Nanobody mutations at the interface with an Rrf2 family regulator

The target is an Rrf2 family transcriptional regulator from a Rhodothermales bacterium, and the binder is a 113-residue nanobody. All structures here are computer models, and every effect on binding is a prediction drawn from them rather than a measurement.

Target sequence: MFSKTFQYGLKASVLLALRPEGEYVKVREMSEQLHIPKSVLAKTLQVLGSAGVIDTLRGPSGGCRWNTASDGLSLVDLAQILEGDFQFQGCLLGLTDCGPEDNCILPEFSPARLQSAMQAVSLRDVAEQCRGRSDYNQTKDS

Starting nanobody: QVQLQESGGGLVQPGGSLRLSCAASGTGGSLINLGWYRQAPGKERELVASIFISGSTYYAESVEGRFTISRDNVKNTLYLQMNSLKPEDTAMYYCRDEPSKSWGQGTQVTVSS

The predicted pose of the binder on its target:
């Protein structure tokens, strides 16, 4: 259902959104913390930077940082940015009459339910739900 | 290159309202995420509000409930409705296309009796 590209983009976005405002983070540090190969992560970060989801800065003081203008970005918006023409299409089983207006035999996973759920969740919401979890805790030593 | 032109600024009394417009034109930008920023004298430029092509919005705390951002995707125009204006809202207001990092030239808003 969701690609690795979407998963990596979401993880990177959450990590950056939880950093202090204005702080740049090196791609190597992100790669190590998220356990994503640096080359793969860099491609994902390039997409996010080109779309203005994050800011990028070259040089020794640079890296990636969260763009506060992206706090309102929904999960659907992120998927659209990372996947291009992202849409929930049809049914998980491929039934031709299972769409946004039809009753789905898997109602928890209907295209309409998934679209609504993802549209209702902002990246800021996701980041705050992740705050303090071990994967995103900068102060885990002690 | 995206080109941005703000308009609608002016002098208004405290408690008044203004509506800012930003016309976007040109090529090279996706206009996925558009924002209004402001810069008061002696201060750094700060984000006021942003809106995605989907309609998702963000507002800075200092303006939430008083300002409303909107966009017309057919005309490629961004709006900022500013109500209950305060002297602290006095600033040069800029629109920005976040993907292309393009700025307009700004429009002055002055809130003074």
């Amino acid at each position: 259902m969701f690609s690795k590209t979407f998963q990596y983009g979401l993880k990177a976005s959450v990590l950056l959104a939880l950093r202090p405002e204005g702080e740049y983070v090196k791609v190597r540090e992100m790669s190590e913390q998220l356990h994503i190969p640096k080359s793969v992560l860099a491609k994902t970060l390039q997409v996010l930077g080109s779309a203005g989801v994050i800011d990028t800065l070259r040089g020794p003081s640079g890296g990636c940082r969260w763009n506060t203008a992206s706090d309102g970005l929904s999960l659907v918006d992120l998927a659209q940015i990372l996947e291009g023409d992202f849409q929930f299409q049809g049914c998980l089983l491929g039934l031709t009459d299972c769409g946004p207006e039809d009753n789905c035999i898997l109602p928890e996973f209907s295209p309409a339910r998934l679209q609504s759920a993802m549209q209702a969740v902002s990246l800021r919401d996701v980041a705050e739900q992740c705050r303090g979890r071990s994967d995103y805790n900068q102060t885990k030593d002690s | 290159q995206v080109q941005l032109q703000e308009s609608g600024g002016g002098l208004v009394q405290p408690g008044g309202s203004l509506r800012l417009s930003c016309a976007a034109s040109g090529t090279g930008g996706s206009l996925i995420n558009l924002g209004w920023y402001r810069q008061a004298p002696g201060k750094e430029r700060e984000l006021v509000a942003s809106i995605f092509i989907s309609g998702s919005t963000y507002y800075a705390e200092s303006v939430e409930g008083r300002f409303t951002i909107s966009r017309d995707n057919v005309k490629n125009t961004l709006y900022l409705q500013m109500n209950s204006l305060k002297p602290e809202d006095t600033a040069m207001y800029y629109c920005r296309d976040e993907p292309s990092k393009s700025w307009g030239q700004g429009t002055q808003v002055t809130v003074s009796s």

Residues are numbered sequentially along each chain, not by an antibody scheme. The starting design sits over a largely helical patch centred on target Ala69, using all three of its binding loops (CDRs). Asn33 in CDR1 and Ser50 in CDR2 hydrogen-bond to that alanine's backbone, while framework Leu47 rests against target Thr68 and Ala69.

Further along CDR2, Phe52 lies against target Ser70 and Leu73, and Tyr58 against target Asp71. The same loop's Ser54 and Ser56 hydrogen-bond to target Asp77, with Ser56 also reaching target Gln119. In CDR3, Glu98 hydrogen-bonds to target Asn67, and Pro99 meets target Ala51. Each variant is made from the best nanobody so far, called the reference, and compared with it.

1. Glu98→Gln alters the CDR3 residue that hydrogen-bonds to target Asn67 and leans on target Ala69. The variant underperforms the starting design by a wide margin in silico, and its position on the target is uncertain. Glutamine keeps the shape but loses the charge and trades an acceptor oxygen for a donor group, so the carboxylate itself may matter.

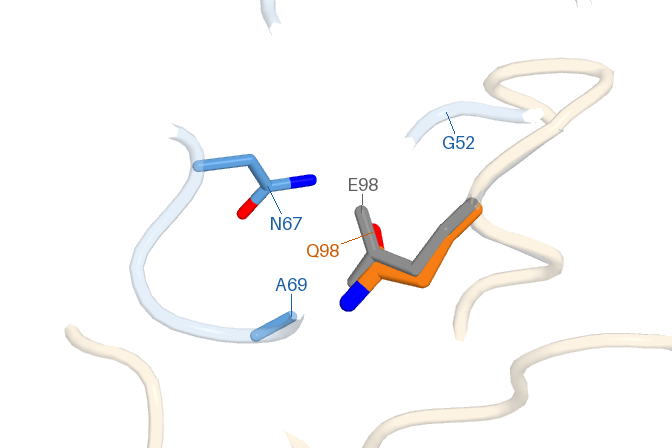
Glu98→Gln is laid onto the earlier design's pose, with the old side chain gray, the new one orange, and target Gly52, Asn67 and Ala69 blue. Throughout, dashed lines are the polar contacts of just the one model drawn; some don't hold up in repeat predictions, and the text doesn't count them.

2. Phe52→Tyr adds a hydroxyl to the CDR2 ring that lies against target Ser70 and Leu73. This is predicted to diminish binding, and phenylalanine stays. The tyrosine contacts target Leu73, Asp77 and Ile81 but gains no hydrogen bond to the target, so its hydroxyl may be giving up water without compensation.

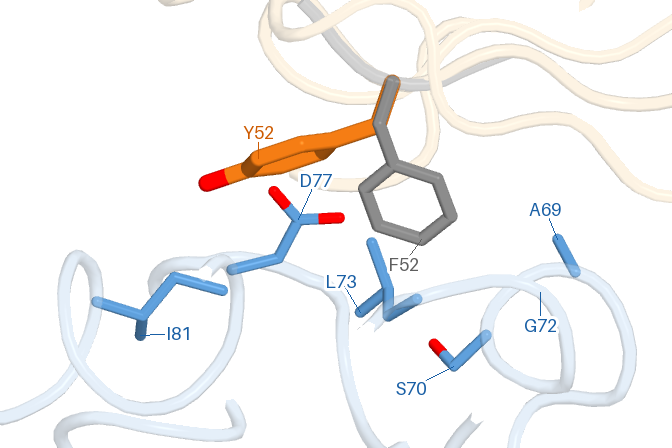
Phe52→Tyr is shown with target residues including Ser70, Leu73, Asp77 and Ile81.

3. Ser54→Asp puts an acid in place of a CDR2 hydroxyl that bonds to target Asp77. Predicted binding diminishes sharply, and no reliable arrangement of the complex emerges. A likely reason is that aspartate cannot donate the hydrogen bond and brings its own negative charge up to the target's.

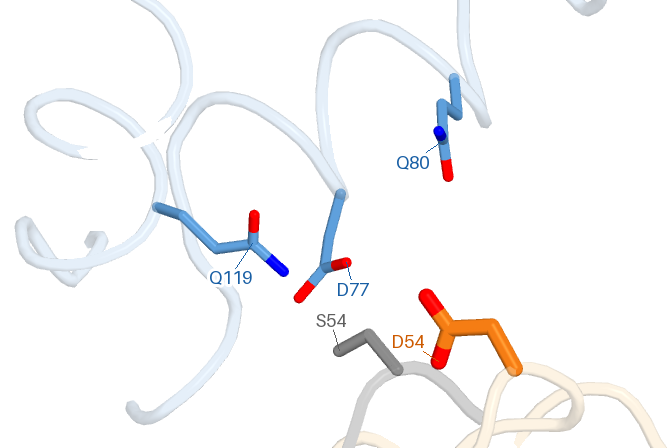
Ser54→Asp appears beside target Asp77, Gln80 and Gln119.

4. Ser56→Asp makes the same exchange at the CDR2 serine that bonds to target Asp77 and Gln119. In silico, the variant falls far below the reference. Its contacts cannot be assigned with confidence, but a lost donor and repulsion from target Asp77 are again plausible.

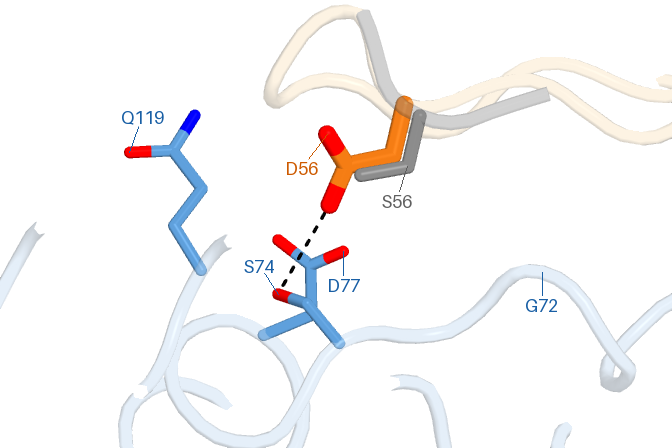
Ser56→Asp is drawn with target Gly72, Ser74, Asp77 and Gln119.

5. Ser54→Val replaces a CDR2 hydrogen-bond partner of target Asp77 with a small, branched hydrocarbon. The mutation is predicted to diminish binding greatly, and the modelled complex is unreliable. Since a neutral replacement fares badly too, repulsion is probably not the whole story here: serine's hydroxyl, its small size or both seem to count.

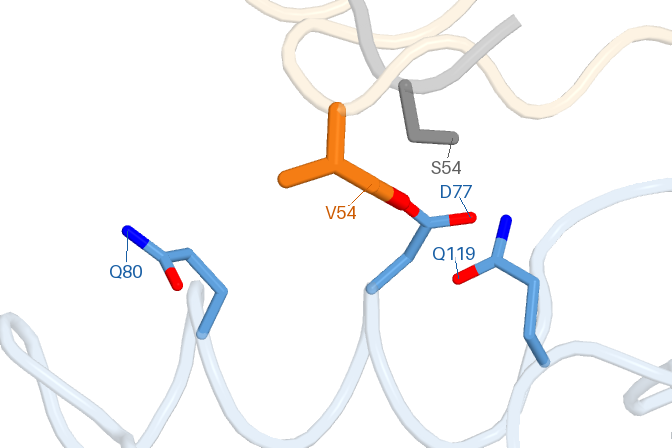
Ser54→Val is seen near target Asp77, Gln80 and Gln119.

6. Phe52→Asp exchanges the CDR2 ring over target Ser70 and Leu73 for a short, charged side chain. The variant heavily underperforms in silico, leaving the starting design as the reference. There is no dependable pose to inspect, but aspartate presumably gives up nonpolar packing while adding negative charge near target Asp77.

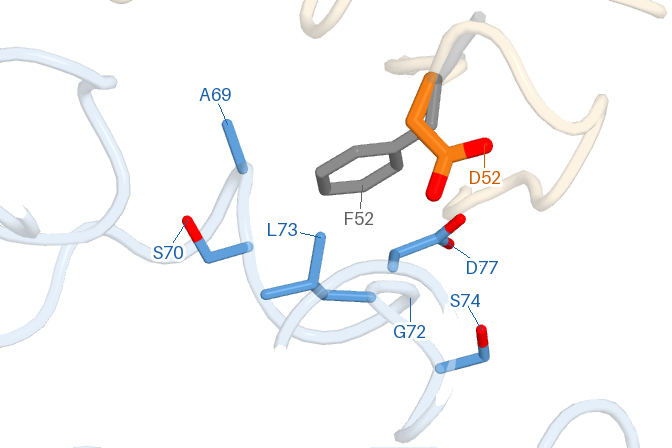
Phe52→Asp is overlaid on the earlier design's pose, near target Ser70, Leu73 and Asp77.

7. Tyr58→Thr puts a short, hydroxyl-bearing side chain where a CDR2 ring rests against target Asp71. This variant outperforms the reference in silico and takes its place. Thr58 hydrogen-bonds to the backbone of target Ala69 and Gly72, probably because its hydroxyl sits much nearer its own main chain than tyrosine's does. Other nanobody contacts shift as well: Phe52 now lies against target Leu73, Asp77 and Ile81, and Asn33 loses its hydrogen bond.

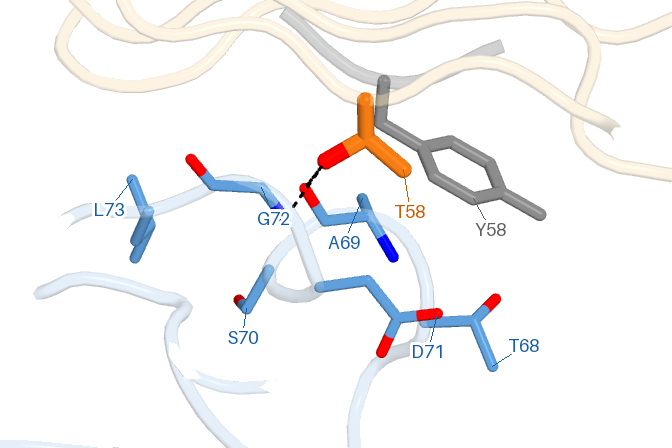
Tyr58→Thr is shown along the target stretch from Thr68 to Leu73.

8. Asn33→Arg brings a long, positive side chain to a CDR1 position that now only grazes target Gly52, Ala69 and Ser70. Binding is predicted to diminish steeply, and the nanobody finds no convincing placement. These small, uncharged target residues offer no countercharge, which may make arginine costly to bury.

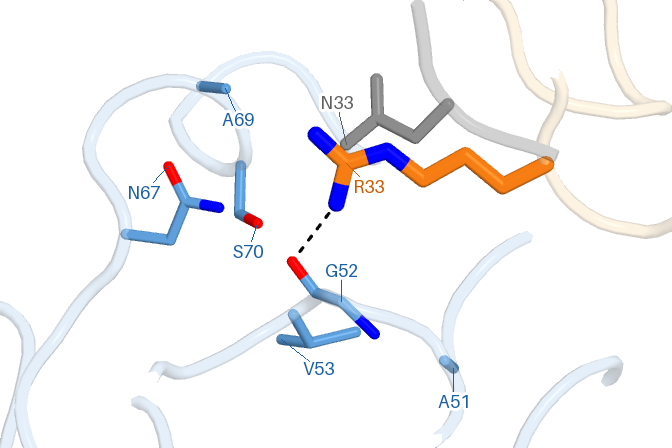
Asn33→Arg appears with target residues including Gly52, Asn67, Ala69 and Ser70.

9. Phe52→Val shrinks the CDR2 side chain that covers target Leu73, Asp77 and Ile81, while keeping it nonpolar. In silico the variant underperforms badly, with no trustworthy geometry. Hydrophobic character alone seems insufficient, as valine probably lacks the reach and broad face of the ring.

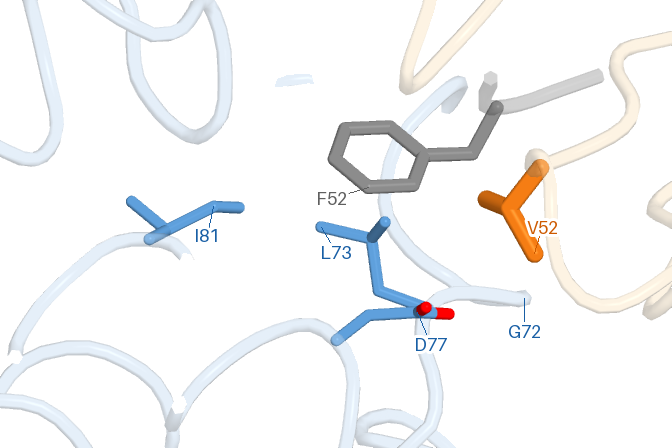
Phe52→Val is drawn beside target Gly72, Leu73, Asp77 and Ile81.

10. Ser50→Trp installs the largest side chain where the nanobody's CDR2 serine nestles against target Ala69 and bonds to its backbone. The prediction is for greatly diminished binding, and the way the chains would meet is unresolved. Tryptophan removes the hydroxyl and is probably too bulky for so close an approach.

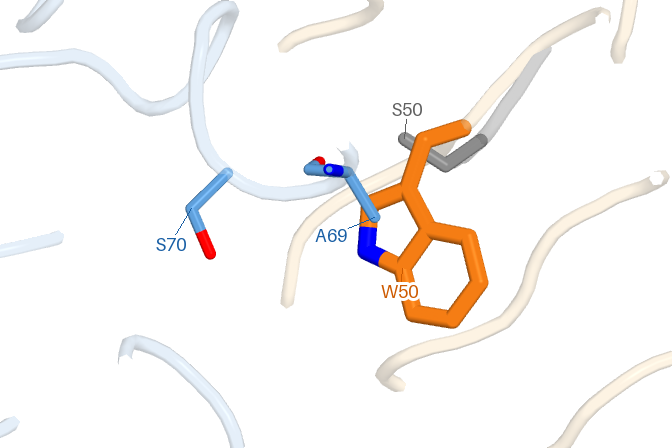
The nanobody's Ser50→Trp is laid onto the earlier design's pose, next to target Ala69 and Ser70.

11. Glu98→Thr shortens and neutralizes the CDR3 side chain that reaches target Asn67 and Ala69. The variant strongly underperforms the reference in silico and cannot be placed reliably. Together with the glutamine result, this suggests that being polar is not enough and that the site prefers glutamate's carboxylate.

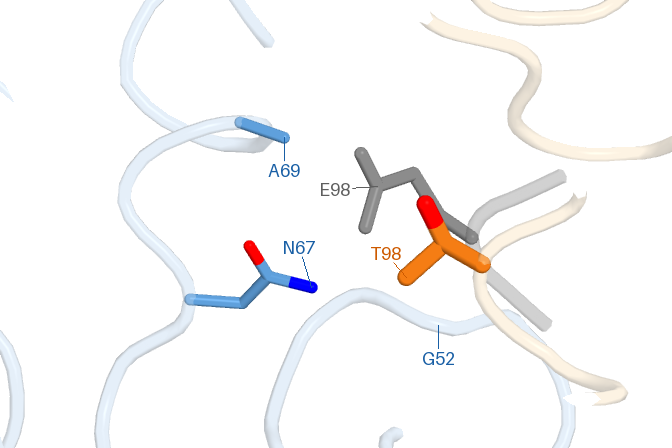
Glu98→Thr is shown with target Gly52, Asn67 and Ala69.

12. Thr57→Ala trims a CDR2 residue that only brushes target Gly72. The mutation is predicted to diminish binding severely, so threonine stays. Alanine makes the same faint contact, which leaves the result unexplained by the interface, although an effect on the loop's shape is possible.

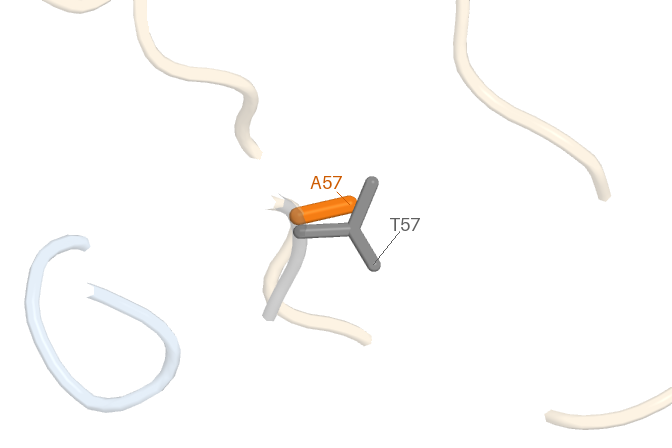
Thr57→Ala is shown with no target residue close enough to be drawn.

13. Thr58→Asn substitutes an amide for the CDR2 side chain that bonds to the backbone of target Ala69 and Gly72. By a large margin, the variant underperforms in silico. Asn58 still touches target Gly72 but makes neither hydrogen bond, suggesting that threonine's advantage lies in the exact placement of its hydroxyl.

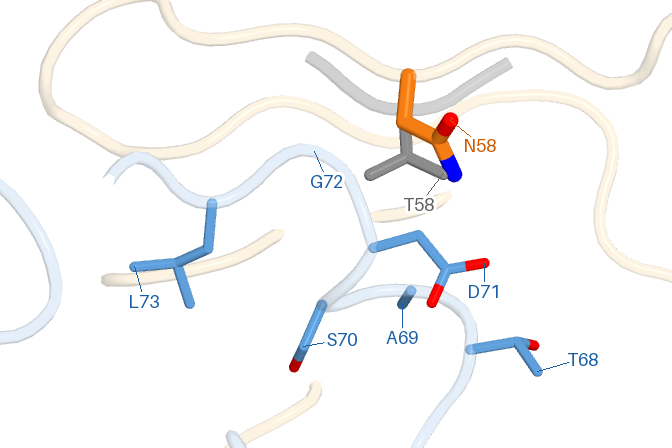
Thr58→Asn appears alongside target residues Thr68 through Leu73.

14. Ile32→Leu moves the branch point of a CDR1 side chain in light contact with target Ala51. It is predicted to boost binding, and Leu32 joins Thr58 in the reference. Leucine itself still only skims target Ala51, but its neighbour Asn33 regains the hydrogen bond to the backbone of target Ala69. The benefit may therefore be indirect, arising from how CDR1 settles.

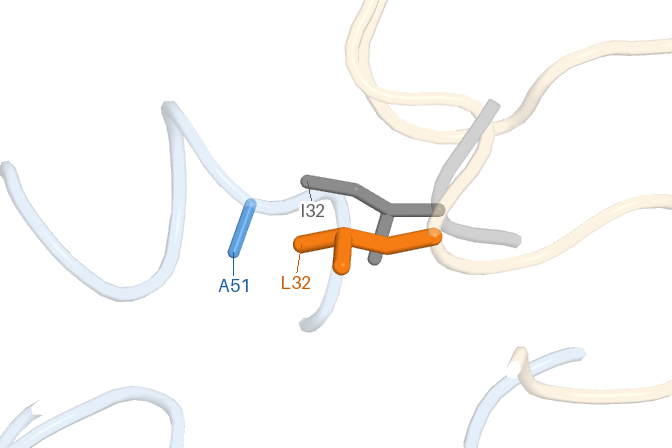
Ile32→Leu is drawn next to target Ala51.

15. Thr57→Tyr places a large aromatic residue at the CDR2 position that brushes target Gly72. The variant roughly matches the reference in silico and is not carried forward. Tyrosine's contact is just as slight, and nanobody Thr58 loses its bond to the backbone of target Ala69. Position 57 apparently does not require threonine, though it may need more bulk than alanine supplies.

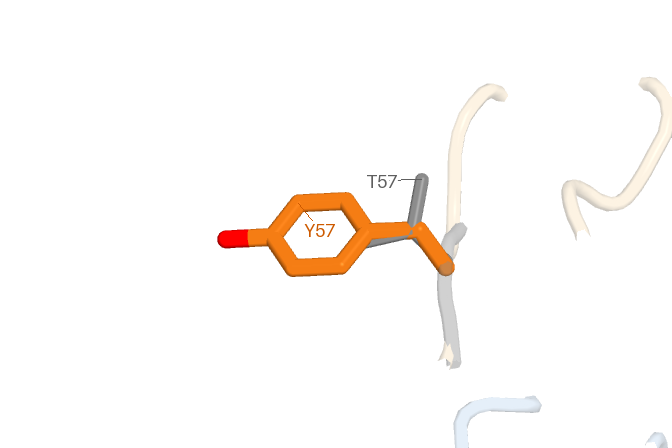
Thr57→Tyr is pictured without target residues, as none lies near enough.

16. Pro99→Ile swaps the CDR3 proline resting on target Ala51 for a branched, nonpolar residue. Binding is expected to diminish drastically, and the model gives no well-defined complex. Proline restricts the backbone, so it may be holding the loop, including the adjacent Glu98, in a shape that fits the target.

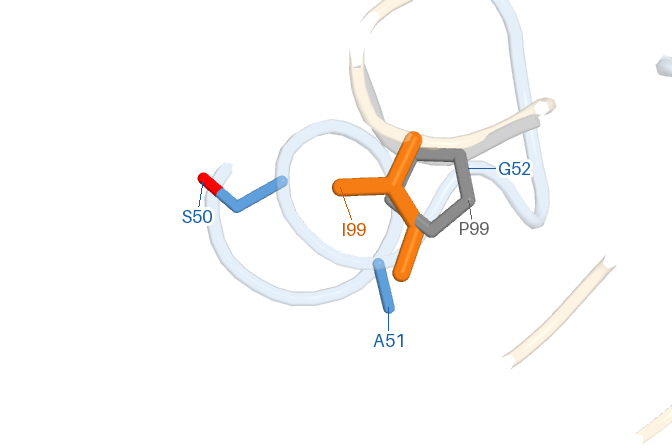
Pro99→Ile is shown with target Ser50, Ala51 and Gly52.

17. Asn33→Phe puts an aromatic ring in place of the CDR1 amide that bonds to the backbone of target Ala69. The variant outperforms the reference in silico, and the mutation is kept. Phe33 gives up the hydrogen bond but spreads across target Gly52, Ala69, Ser70 and Leu73, and this broader packing probably outweighs the loss. Arginine's poor showing here thus seems to reflect charge or shape more than size.

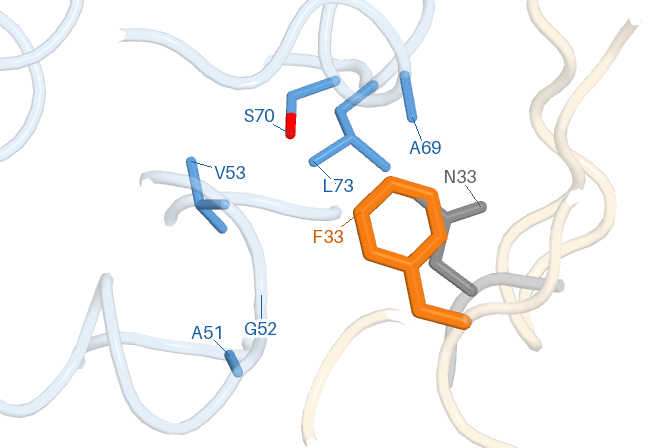
Asn33→Phe appears among target residues including Gly52, Ala69, Ser70 and Leu73.

The best design combines Ile32→Leu, Asn33→Phe and Tyr58→Thr. It far outperforms the starting nanobody in silico, and its interface is predicted with confidence.

Final nanobody: QVQLQESGGGLVQPGGSLRLSCAASGTGGSLLFLGWYRQAPGKERELVASIFISGSTTYAESVEGRFTISRDNVKNTLYLQMNSLKPEDTAMYYCRDEPSKSWGQGTQVTVSS

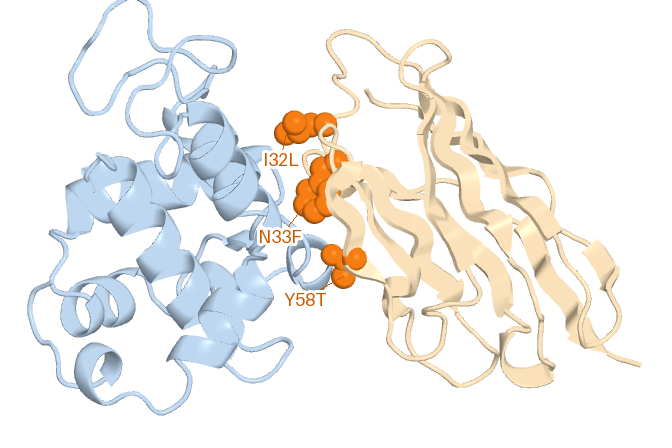
The whole final complex has the target in pale blue and the nanobody in pale orange, with side chains that differ from the start as orange spheres.

In this model, nanobody Leu32 settles against target Ala51, and nanobody Ser56 keeps its bond to target Asp77 but not to Gln119. Lys101 in CDR3 also forms a salt bridge with target Asp55. No variant tests Lys101 or framework Leu47, so their contributions are unknown.

For this target, the predictions favor a binder that combines aromatic packing with small, well-placed hydroxyls. Phenylalanines at nanobody positions 33 and 52 cover the surface around target Leu73, with leucine preferred to isoleucine at position 32. The nanobody's Ser50 and Thr58 bond to the target backbone around Ala69 and Gly72, while its Ser54 and Ser56 serve as donors to target Asp77. In CDR3, the favored residues are glutamate at 98, facing target Asn67, and proline at 99.

The same predictions argue against acidic side chains near target Asp77. On the nanobody they also disfavor arginine at 33, great bulk at 50, a smaller or more polar residue at 52, valine at 54, asparagine at 58, a neutral residue at 98 and isoleucine at 99. Even a position with little contact deserves care, since 57 tolerates tyrosine in silico but not alanine.